The starting design was a 124-residue nanobody set against a cystatin domain-containing protein from Hibiscus syriacus. All structures and binding effects here were computed, not measured, and could be mistaken.

Target: MAKAELTIIALSMLAMLFTAVNGQAAGGITAIDAKTSKEAEELGRFAVEEYNKKGNQLQFEQVVQAAQQDTNYFLRIEASDKGEKKTFNTVVQVQSGKKEMLSFT

Starting design: QVQLQESGGGLVQAGGSLRLSCAASEHTSSTYSMGWFRQAPGKEREFVAAIRLSSGSTYYADSVKGRFTISRDNAKRTQYLQMSSLKPEDTAVYYCAADNFPVFSPNPGLIDYWGQGTQVTVSS

A model of the two together, with the target as the first chain:
């Protein structure tokens, strides 16, 4: 009982240290597990679709890293360009269910 | 587009010191962290140190903690890696790196820009 409680406290403290090491103390950017988040995948596909409307032909592969700050989602995306796998960074804003791609680089 | 140029590499005796510099071609608001990785012959590129530009917070691989110090001069767009108490196992090509993602990860596959590398050789 007491050992399990101490372990939980220690894991919580490690999570807080990880957040501080990434330069965001409690109030800013929250990491999202890109492998398991269906929302991150949906937003990644949306970003590729929006980018392609500008005359590009990327094929979405996966989201490899994701984070959220307020209504802004930061996604690192892997996509194929003419068969060559490349990585892109995008910011997608979601407000009241409406998605808007703010940047794609 | 950020271009990174390392300097300061060379040959040094074990126990010695060396300071690496990395200058960026432009200052960008999308870069969240700058750092150093290294690659020894026949090994994969590994994380050494990083500094978060907004806060100045620093991160180090366990193998270099207490011996290496990363710092940055924002006005010069230059970061530095001060290496002390050097060991032969520190011999590698050292790469400057820029990370444009807001959550830092020491995974080299998640780095947006690389320098061309500078050789550090530590002799016995």
């Amino acid at each position: 009982m007491a050992k399990a409680e101490l372990t939980i406290i220690a894991l919580s403290m490690l999570a807080m240290l990880f957040t501080a090491v990434n330069g965001q103390a409690a109030g800013g950017i929250t990491a999202i597990d890109a492998k398991t988040s269906k929302e991150a995948e949906e937003l990644g596909r949306f970003a590729v679709e929006e980018y392609n409307k500008k005359g590009n032909q990327l094929q979405f592969e996966q989201v490899v890293q994701a984070a959220q700050q307020d209504t802004n989602y930061f996604l690192r995306i892997e996509a194929s360009d003419k068969g060559e796998k490349k990585t892109f960074n995008t910011v997608v804003q979601v407000q009241s269910g409406k998605k808007e791609m703010l940047s794609f680089t | 587009q950020v271009q990174l140029q390392e300097s300061g590499g060379g040959l040094v005796q074990a126990g010695g010191s060396l300071r690496l510099s990395c200058a960026a071609s432009e200052h960008t608001s999308s870069t969240y962290s700058m750092g150093w990785f290294r690659q020894a012959p026949g090994k994969e590129r590994e994380f050494v140190a990083a500094i978060r530009l907004s806060s100045g917070s620093t991160y180090y691989a366990d193998s270099v903690k207490g011996r290496f110090t990363i710092s940055r001069d924002n006005a010069k767009r230059t970061q530095y890696l001060q290496m002390s108490s050097l060991k032969p196992e520190d011999t590698a090509v050292y790469y400057c790196a820029a990370d444009n993602f807001p959550v830092f990860s020491p995974n080299p596959g998640l780095i947006d820009y690389w320098g061309q590398g500078t050789q550090v050789t530590v002799s016995s």

Numbering is sequential along each chain and follows no antibody scheme. The binder lay across the target's strands, mainly through CDR3. Its F101 rested on target Q65, A66, A67, F74, L75 and R76, with P102 against I29 and F74. Binder D99 and D112 both formed salt bridges with target R76, while V103 and L110 added packing and backbone hydrogen bonds. In CDR2, Y59 hydrogen-bonded to the backbone of target G23. Each design was compared with the template, the best design up to that point.

D99V, F104L and L110N, all in CDR3, left a far weaker predicted binder, with no reliable pose. Valine could not replace the salt bridge to target R76, and asparagine offered less nonpolar surface to target Q65. Binder F104 had only grazed target N22. The effects could not be separated, and the template stayed.

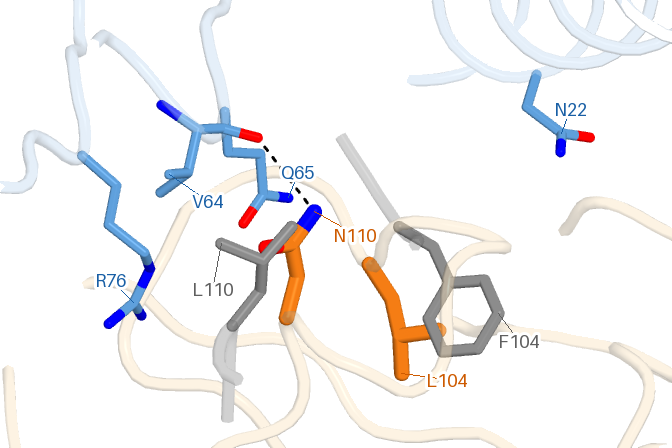
L110N and F104L near target N22, V64, Q65 and R76, with old side chains gray, new ones orange and target residues blue. Throughout, dashed lines are the polar contacts of just the one model drawn; some don't hold up in repeat predictions, and the text doesn't count them.

With V103L, L110Y and D112T, the binder was predicted to grip the target better. The pose shifted. L103 kept the packing on target A31 and extended it to Q65 and A67, though the backbone bond to Q65 now came from binder F104. Y110 traded packing on target Q65 for V64, R76 and T87, keeping its backbone bond to R76. T112 gave up the salt bridge and only brushed target N89. Binder F101 moved off target A66 and A67 toward N89, and binder T31 met target F74. Broader packing may have outweighed the lost charge pair, though no single change could be credited. This design became the template.

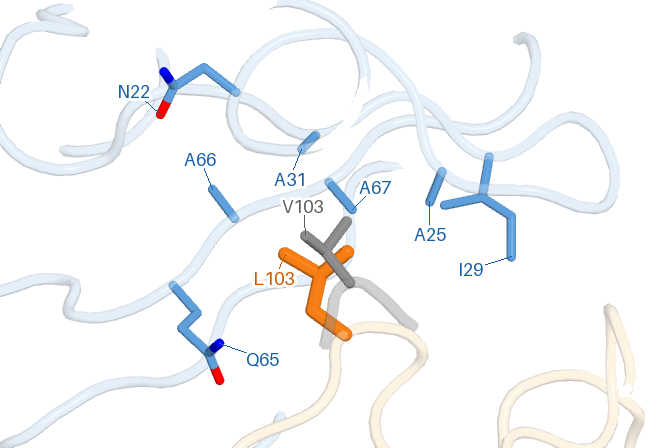
V103L beside target I29, A31, Q65, A66 and A67.

For D99Q, N100T and F101Q, the computed consequence for complex formation was a large loss. No dependable pose emerged. In the template, these residues supplied the salt bridge to target R76, a hydrogen bond to N89 and the central aromatic packing. Removing charge and ring together plausibly cost too much, and the changes were dropped.

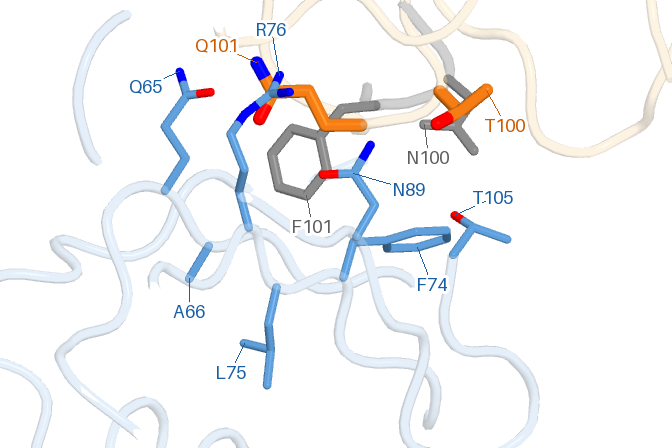
F101Q and N100T laid onto the template's pose, near target Q65, F74, R76, N89 and T105.

T31E, F101W and Y110W likely disfavored complex formation, and heavily; the binder could not be placed with confidence. Glutamate put a charge where CDR1 had touched target F74, and the tryptophans enlarged the rings lying against target R76. Crowding was one possible cause. None was kept.

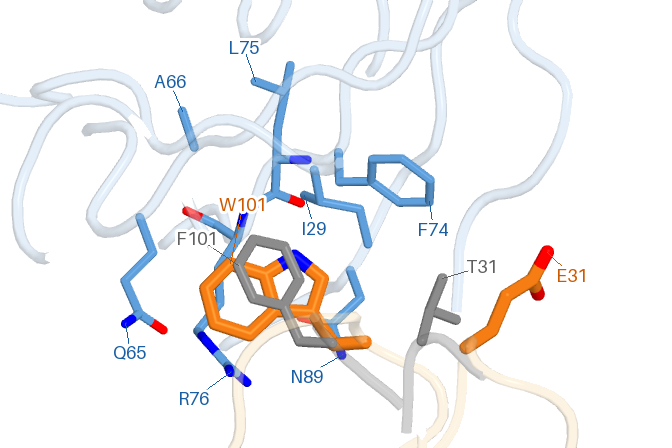
F101W and T31E laid onto the template's pose, near target I29, Q65, F74 and R76.

With R52W, F101V and L103K, the modelled binder held the target far less firmly and had no trustworthy pose. R52, in CDR2, had made no lasting contact. Valine was probably too short to cover the phenylalanine's patch, and lysine brought a charge to the position facing target A31 and A67. The template stood.

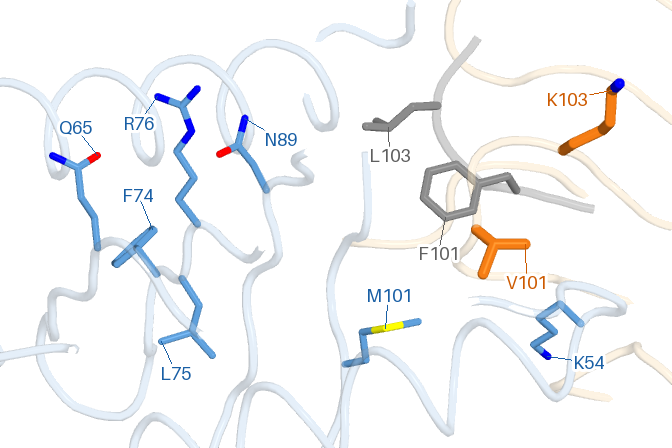
F101V and L103K with target Q65, F74, L75, R76 and N89.

T31I alone left about an equally good binder in the prediction. Threonine had rested on target F74, but isoleucine, although more hydrophobic, found no stable contact. The pose shifted, and binder F104 lost its backbone bond to target Q65. Neither contact appeared essential. The template was retained.

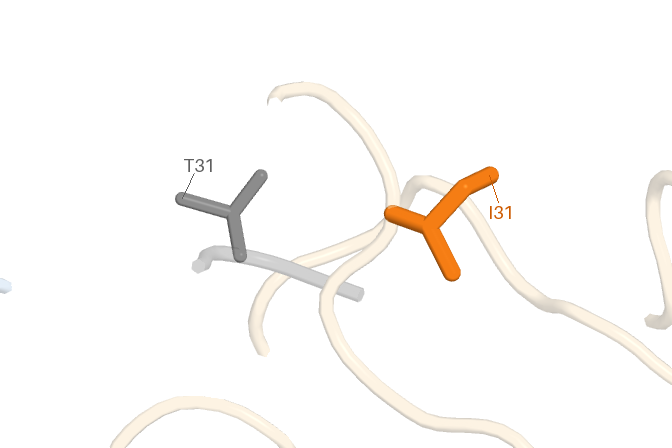
T31I with the old binder laid onto the new pose and no target residue close enough to draw.

With S55M, S105Y and T112V, the binder was expected to grip the target much worse, and its placement was uncertain. S55, in CDR2, had no regular contact, binder S105 skimmed target Q65 and R76, and T112 skimmed N89. Such light contacts did little to explain the result, although tyrosine may have lacked room and valine had no hydroxyl to offer N89. The set was discarded.

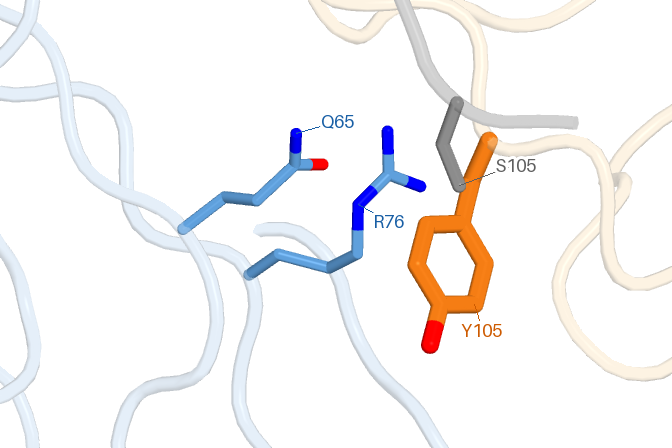
S105Y laid onto the template's pose beside target Q65 and R76.

For F104A, the predicted consequence for complex formation was little difference. The backbone bond to target Q65 survived, as it required no ring. In a shifted pose, A104 also packed on target F18 and made a backbone bond to N22. Binder F47, Y59 and D62 met target F18, V21 and M13 respectively, while binder T31 left F74. These new contacts near the target's N-terminus brought no net benefit, so the template stayed.

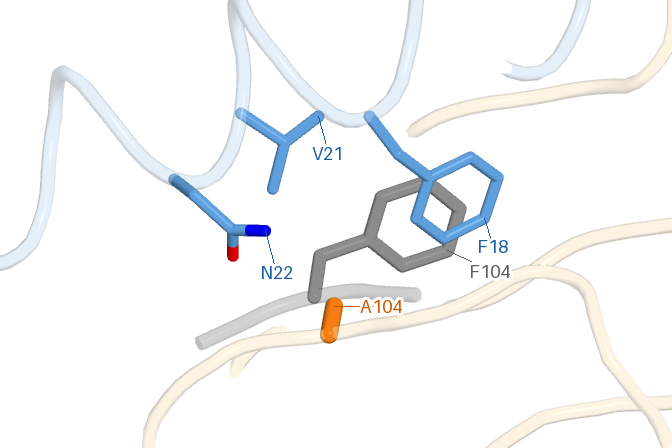
F104A with the old binder laid onto the new pose, near target F18, V21 and N22.

Y110L likely disfavored complex formation by a wide margin, leaving no reliable pose. Tyrosine had spanned target V64, R76 and T87, and its flat ring probably suited the arginine better than a branched aliphatic group. Leucine had served in the starting design, so the need for tyrosine may have depended on the accompanying changes at 103 and 112. Y110 was kept.

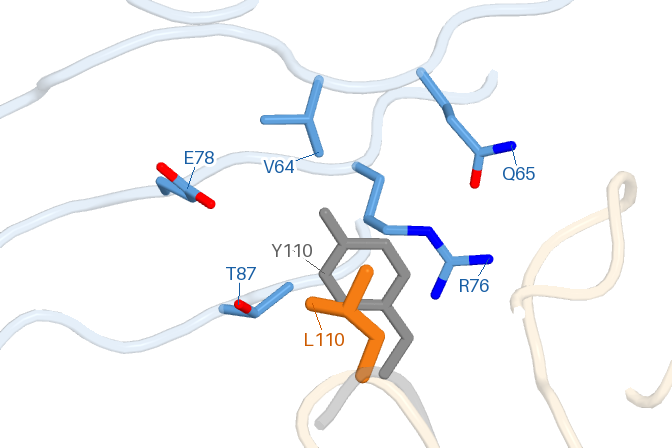
Y110L laid onto the template's pose, near target V64, R76, E78 and T87.

With D99E, the binder held the target far less firmly in the model. Glutamate still formed the salt bridge to target R76, but the pose shifted and binder T31 came off target F74. That contact had been lost harmlessly before, so the contacts did not explain the drop. Perhaps the extra methylene forced the loop to move to maintain the charge pair. D99 stayed.

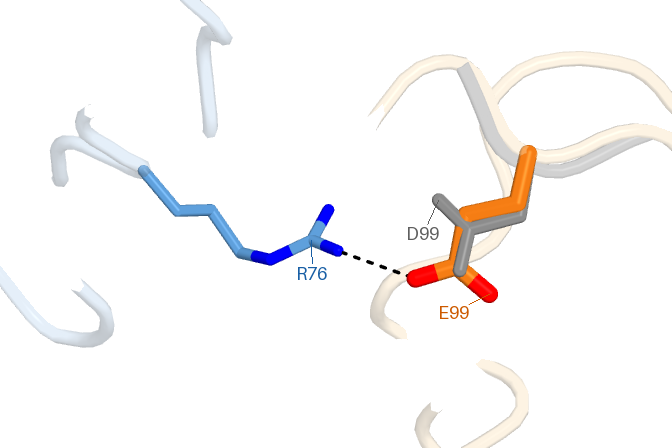
D99E and target R76, with the old binder laid onto the new pose.

D99V, F104Y and Y110N left a much weaker predicted binder that could not be confidently positioned. Target R76 was deprived of both its acidic partner and the tyrosine ring, which seemed a likelier cause than the hydroxyl added at binder position 104. The template was unchanged.

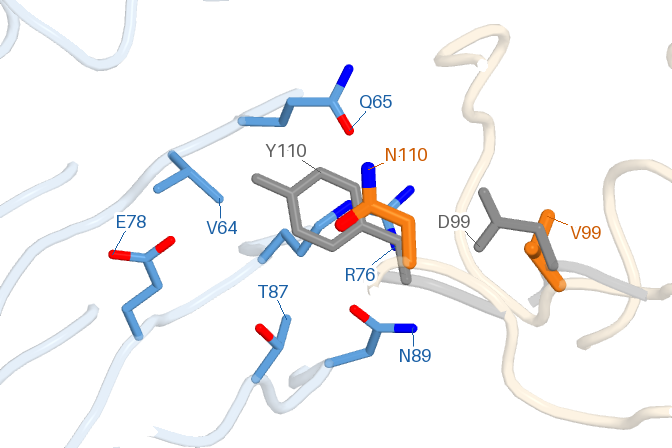
Y110N and D99V laid onto the template's pose, near target V64, R76, T87 and N89.

With F101W alone, the binder was computed to grip the target far worse, without a dependable pose. Phenylalanine had fitted among target Q65, F74, L75, R76 and N89. The larger indole was also aromatic, so the site appeared to select for size and shape as well. F101 was retained.

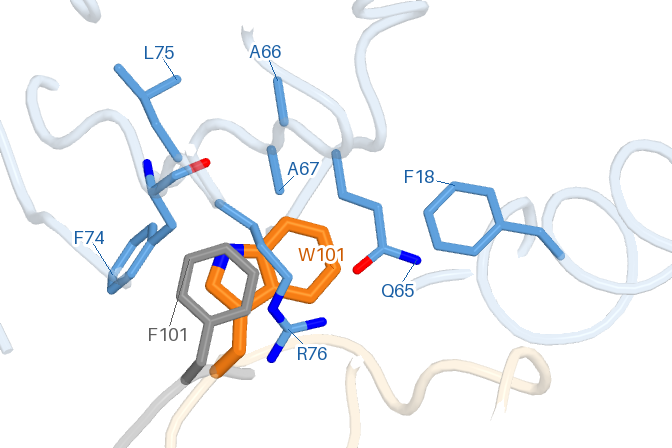
F101W with target Q65, A66, A67, F74, L75 and R76.

For D99Y, the expected consequence for complex formation was a large loss, and no pose was convincing. Tyrosine added bulk and removed the charge that paired with target R76. Taken with the glutamate result, this suggested that the position needed a side chain both short and acidic. The change was dropped.

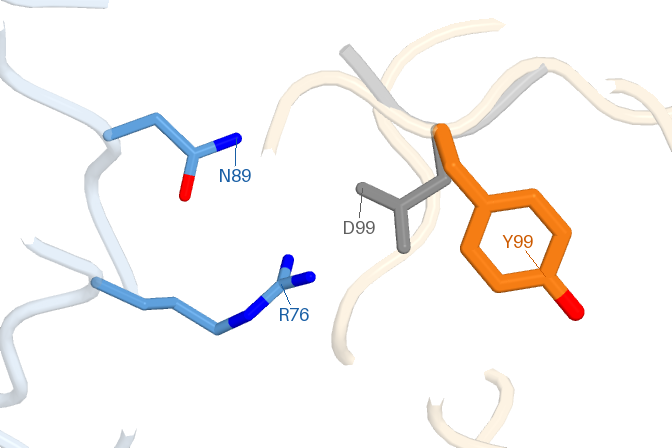
D99Y laid onto the template's pose beside target R76 and N89.

F104S likely disfavored complex formation. Serine kept the backbone bond to target Q65, while the pose shifted and binder T31 left target F74. Alanine had done the same without penalty, but had also gained contacts near the target's N-terminus that serine lacked. A mild preference for nonpolar side chains was one possible reading. F104 stayed.

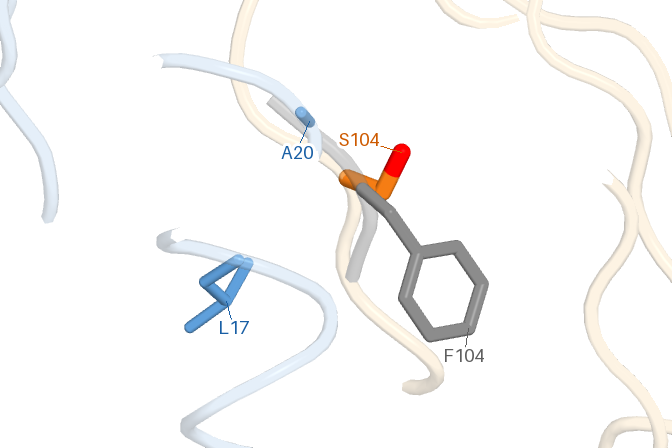
F104S with the old binder laid onto the new pose, near target L17 and A20.

With T31I, S105D and G109A, the binder was predicted to hold the target more firmly. I31 again lost touch with target F74, D105 grazed Q65 but no longer R76, and A109 brushed T87 as glycine had. The pose shifted, and binder F104 lost its backbone bond to target Q65. The contacts did not account for the gain. Since T31I alone had been neutral, the CDR3 changes or the combination probably mattered, perhaps by steadying the loop. This design became the template.

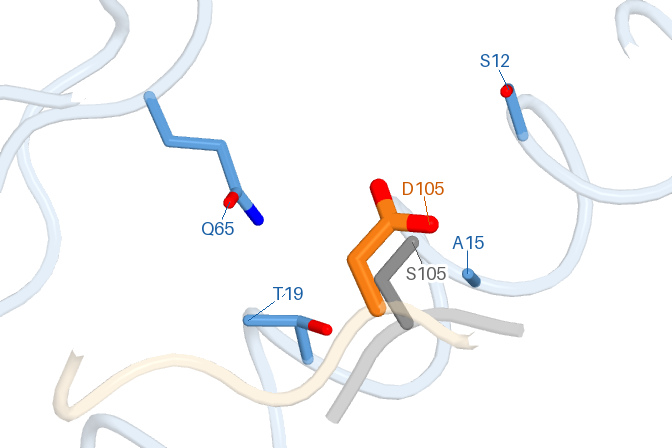
S105D with the old binder laid onto the new pose, near target S12, A15, T19 and Q65.

N107K left a stronger predicted binder. Neither asparagine nor lysine made a persistent target contact from this CDR3 position, although the pose shifted. Any effect was presumably indirect, through loop shape or overall charge. The change was carried into the template.

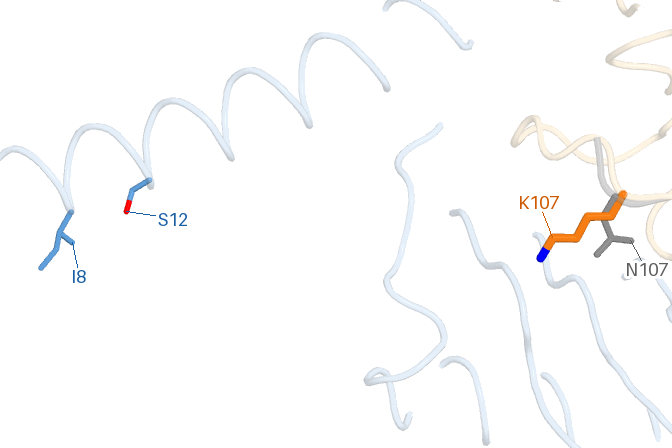
N107K with target I8 and S12.

With N100H, F101R and Y110L, the modelled binder gripped the target far worse and had no credible pose. N100 had been hydrogen-bonding to target N89 and T105, which histidine might not reproduce. Arginine at 101 brought a like charge near target R76, and leucine removed the ring at 110. The template stayed.

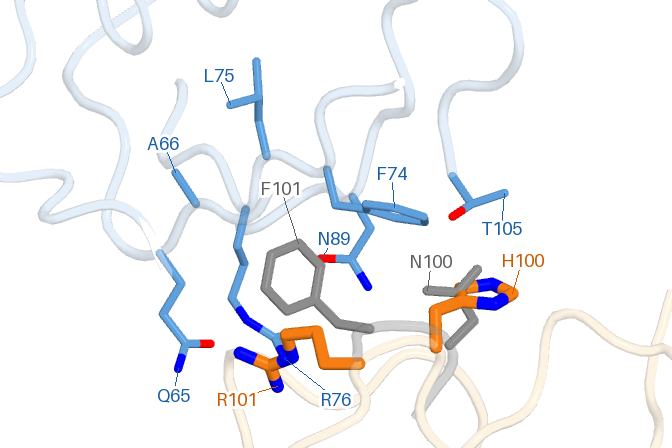
F101R and N100H laid onto the template's pose, near target F74, R76, N89 and T105.

The best design overall carried T31I, V103L, S105D, N107K, G109A, L110Y and D112T. It was predicted to bind far better than the start, with a confidently modelled interface in which T112 now hydrogen-bonded to target N89.

Final design: QVQLQESGGGLVQAGGSLRLSCAASEHTSSIYSMGWFRQAPGKEREFVAAIRLSSGSTYYADSVKGRFTISRDNAKRTQYLQMSSLKPEDTAVYYCAADNFPLFDPKPAYITYWGQGTQVTVSS

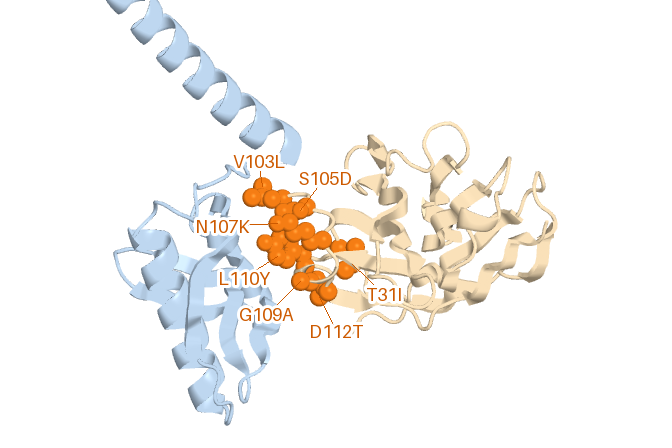
The final complex, with the target pale blue, the binder pale orange and side chains that differ from the start as orange spheres.

The predictions favored a CDR3 arranged around target R76 and the neighboring strands. On the binder, that meant aspartate at 99 for the salt bridge, phenylalanine at 101 over target F74, L75 and R76, and tyrosine at 110 across V64, R76 and T87. P102 and L103 supplied nonpolar packing out to target I29 and A31, and the small polar N100 and T112 bonded to N89, though none of these was varied alone. K107 was favored without a direct contact, as was the combination of I31, D105 and A109. The predictions argued against lengthening or neutralizing D99, enlarging or removing the ring at 101, returning 110 to leucine in this setting, and placing serine at 104.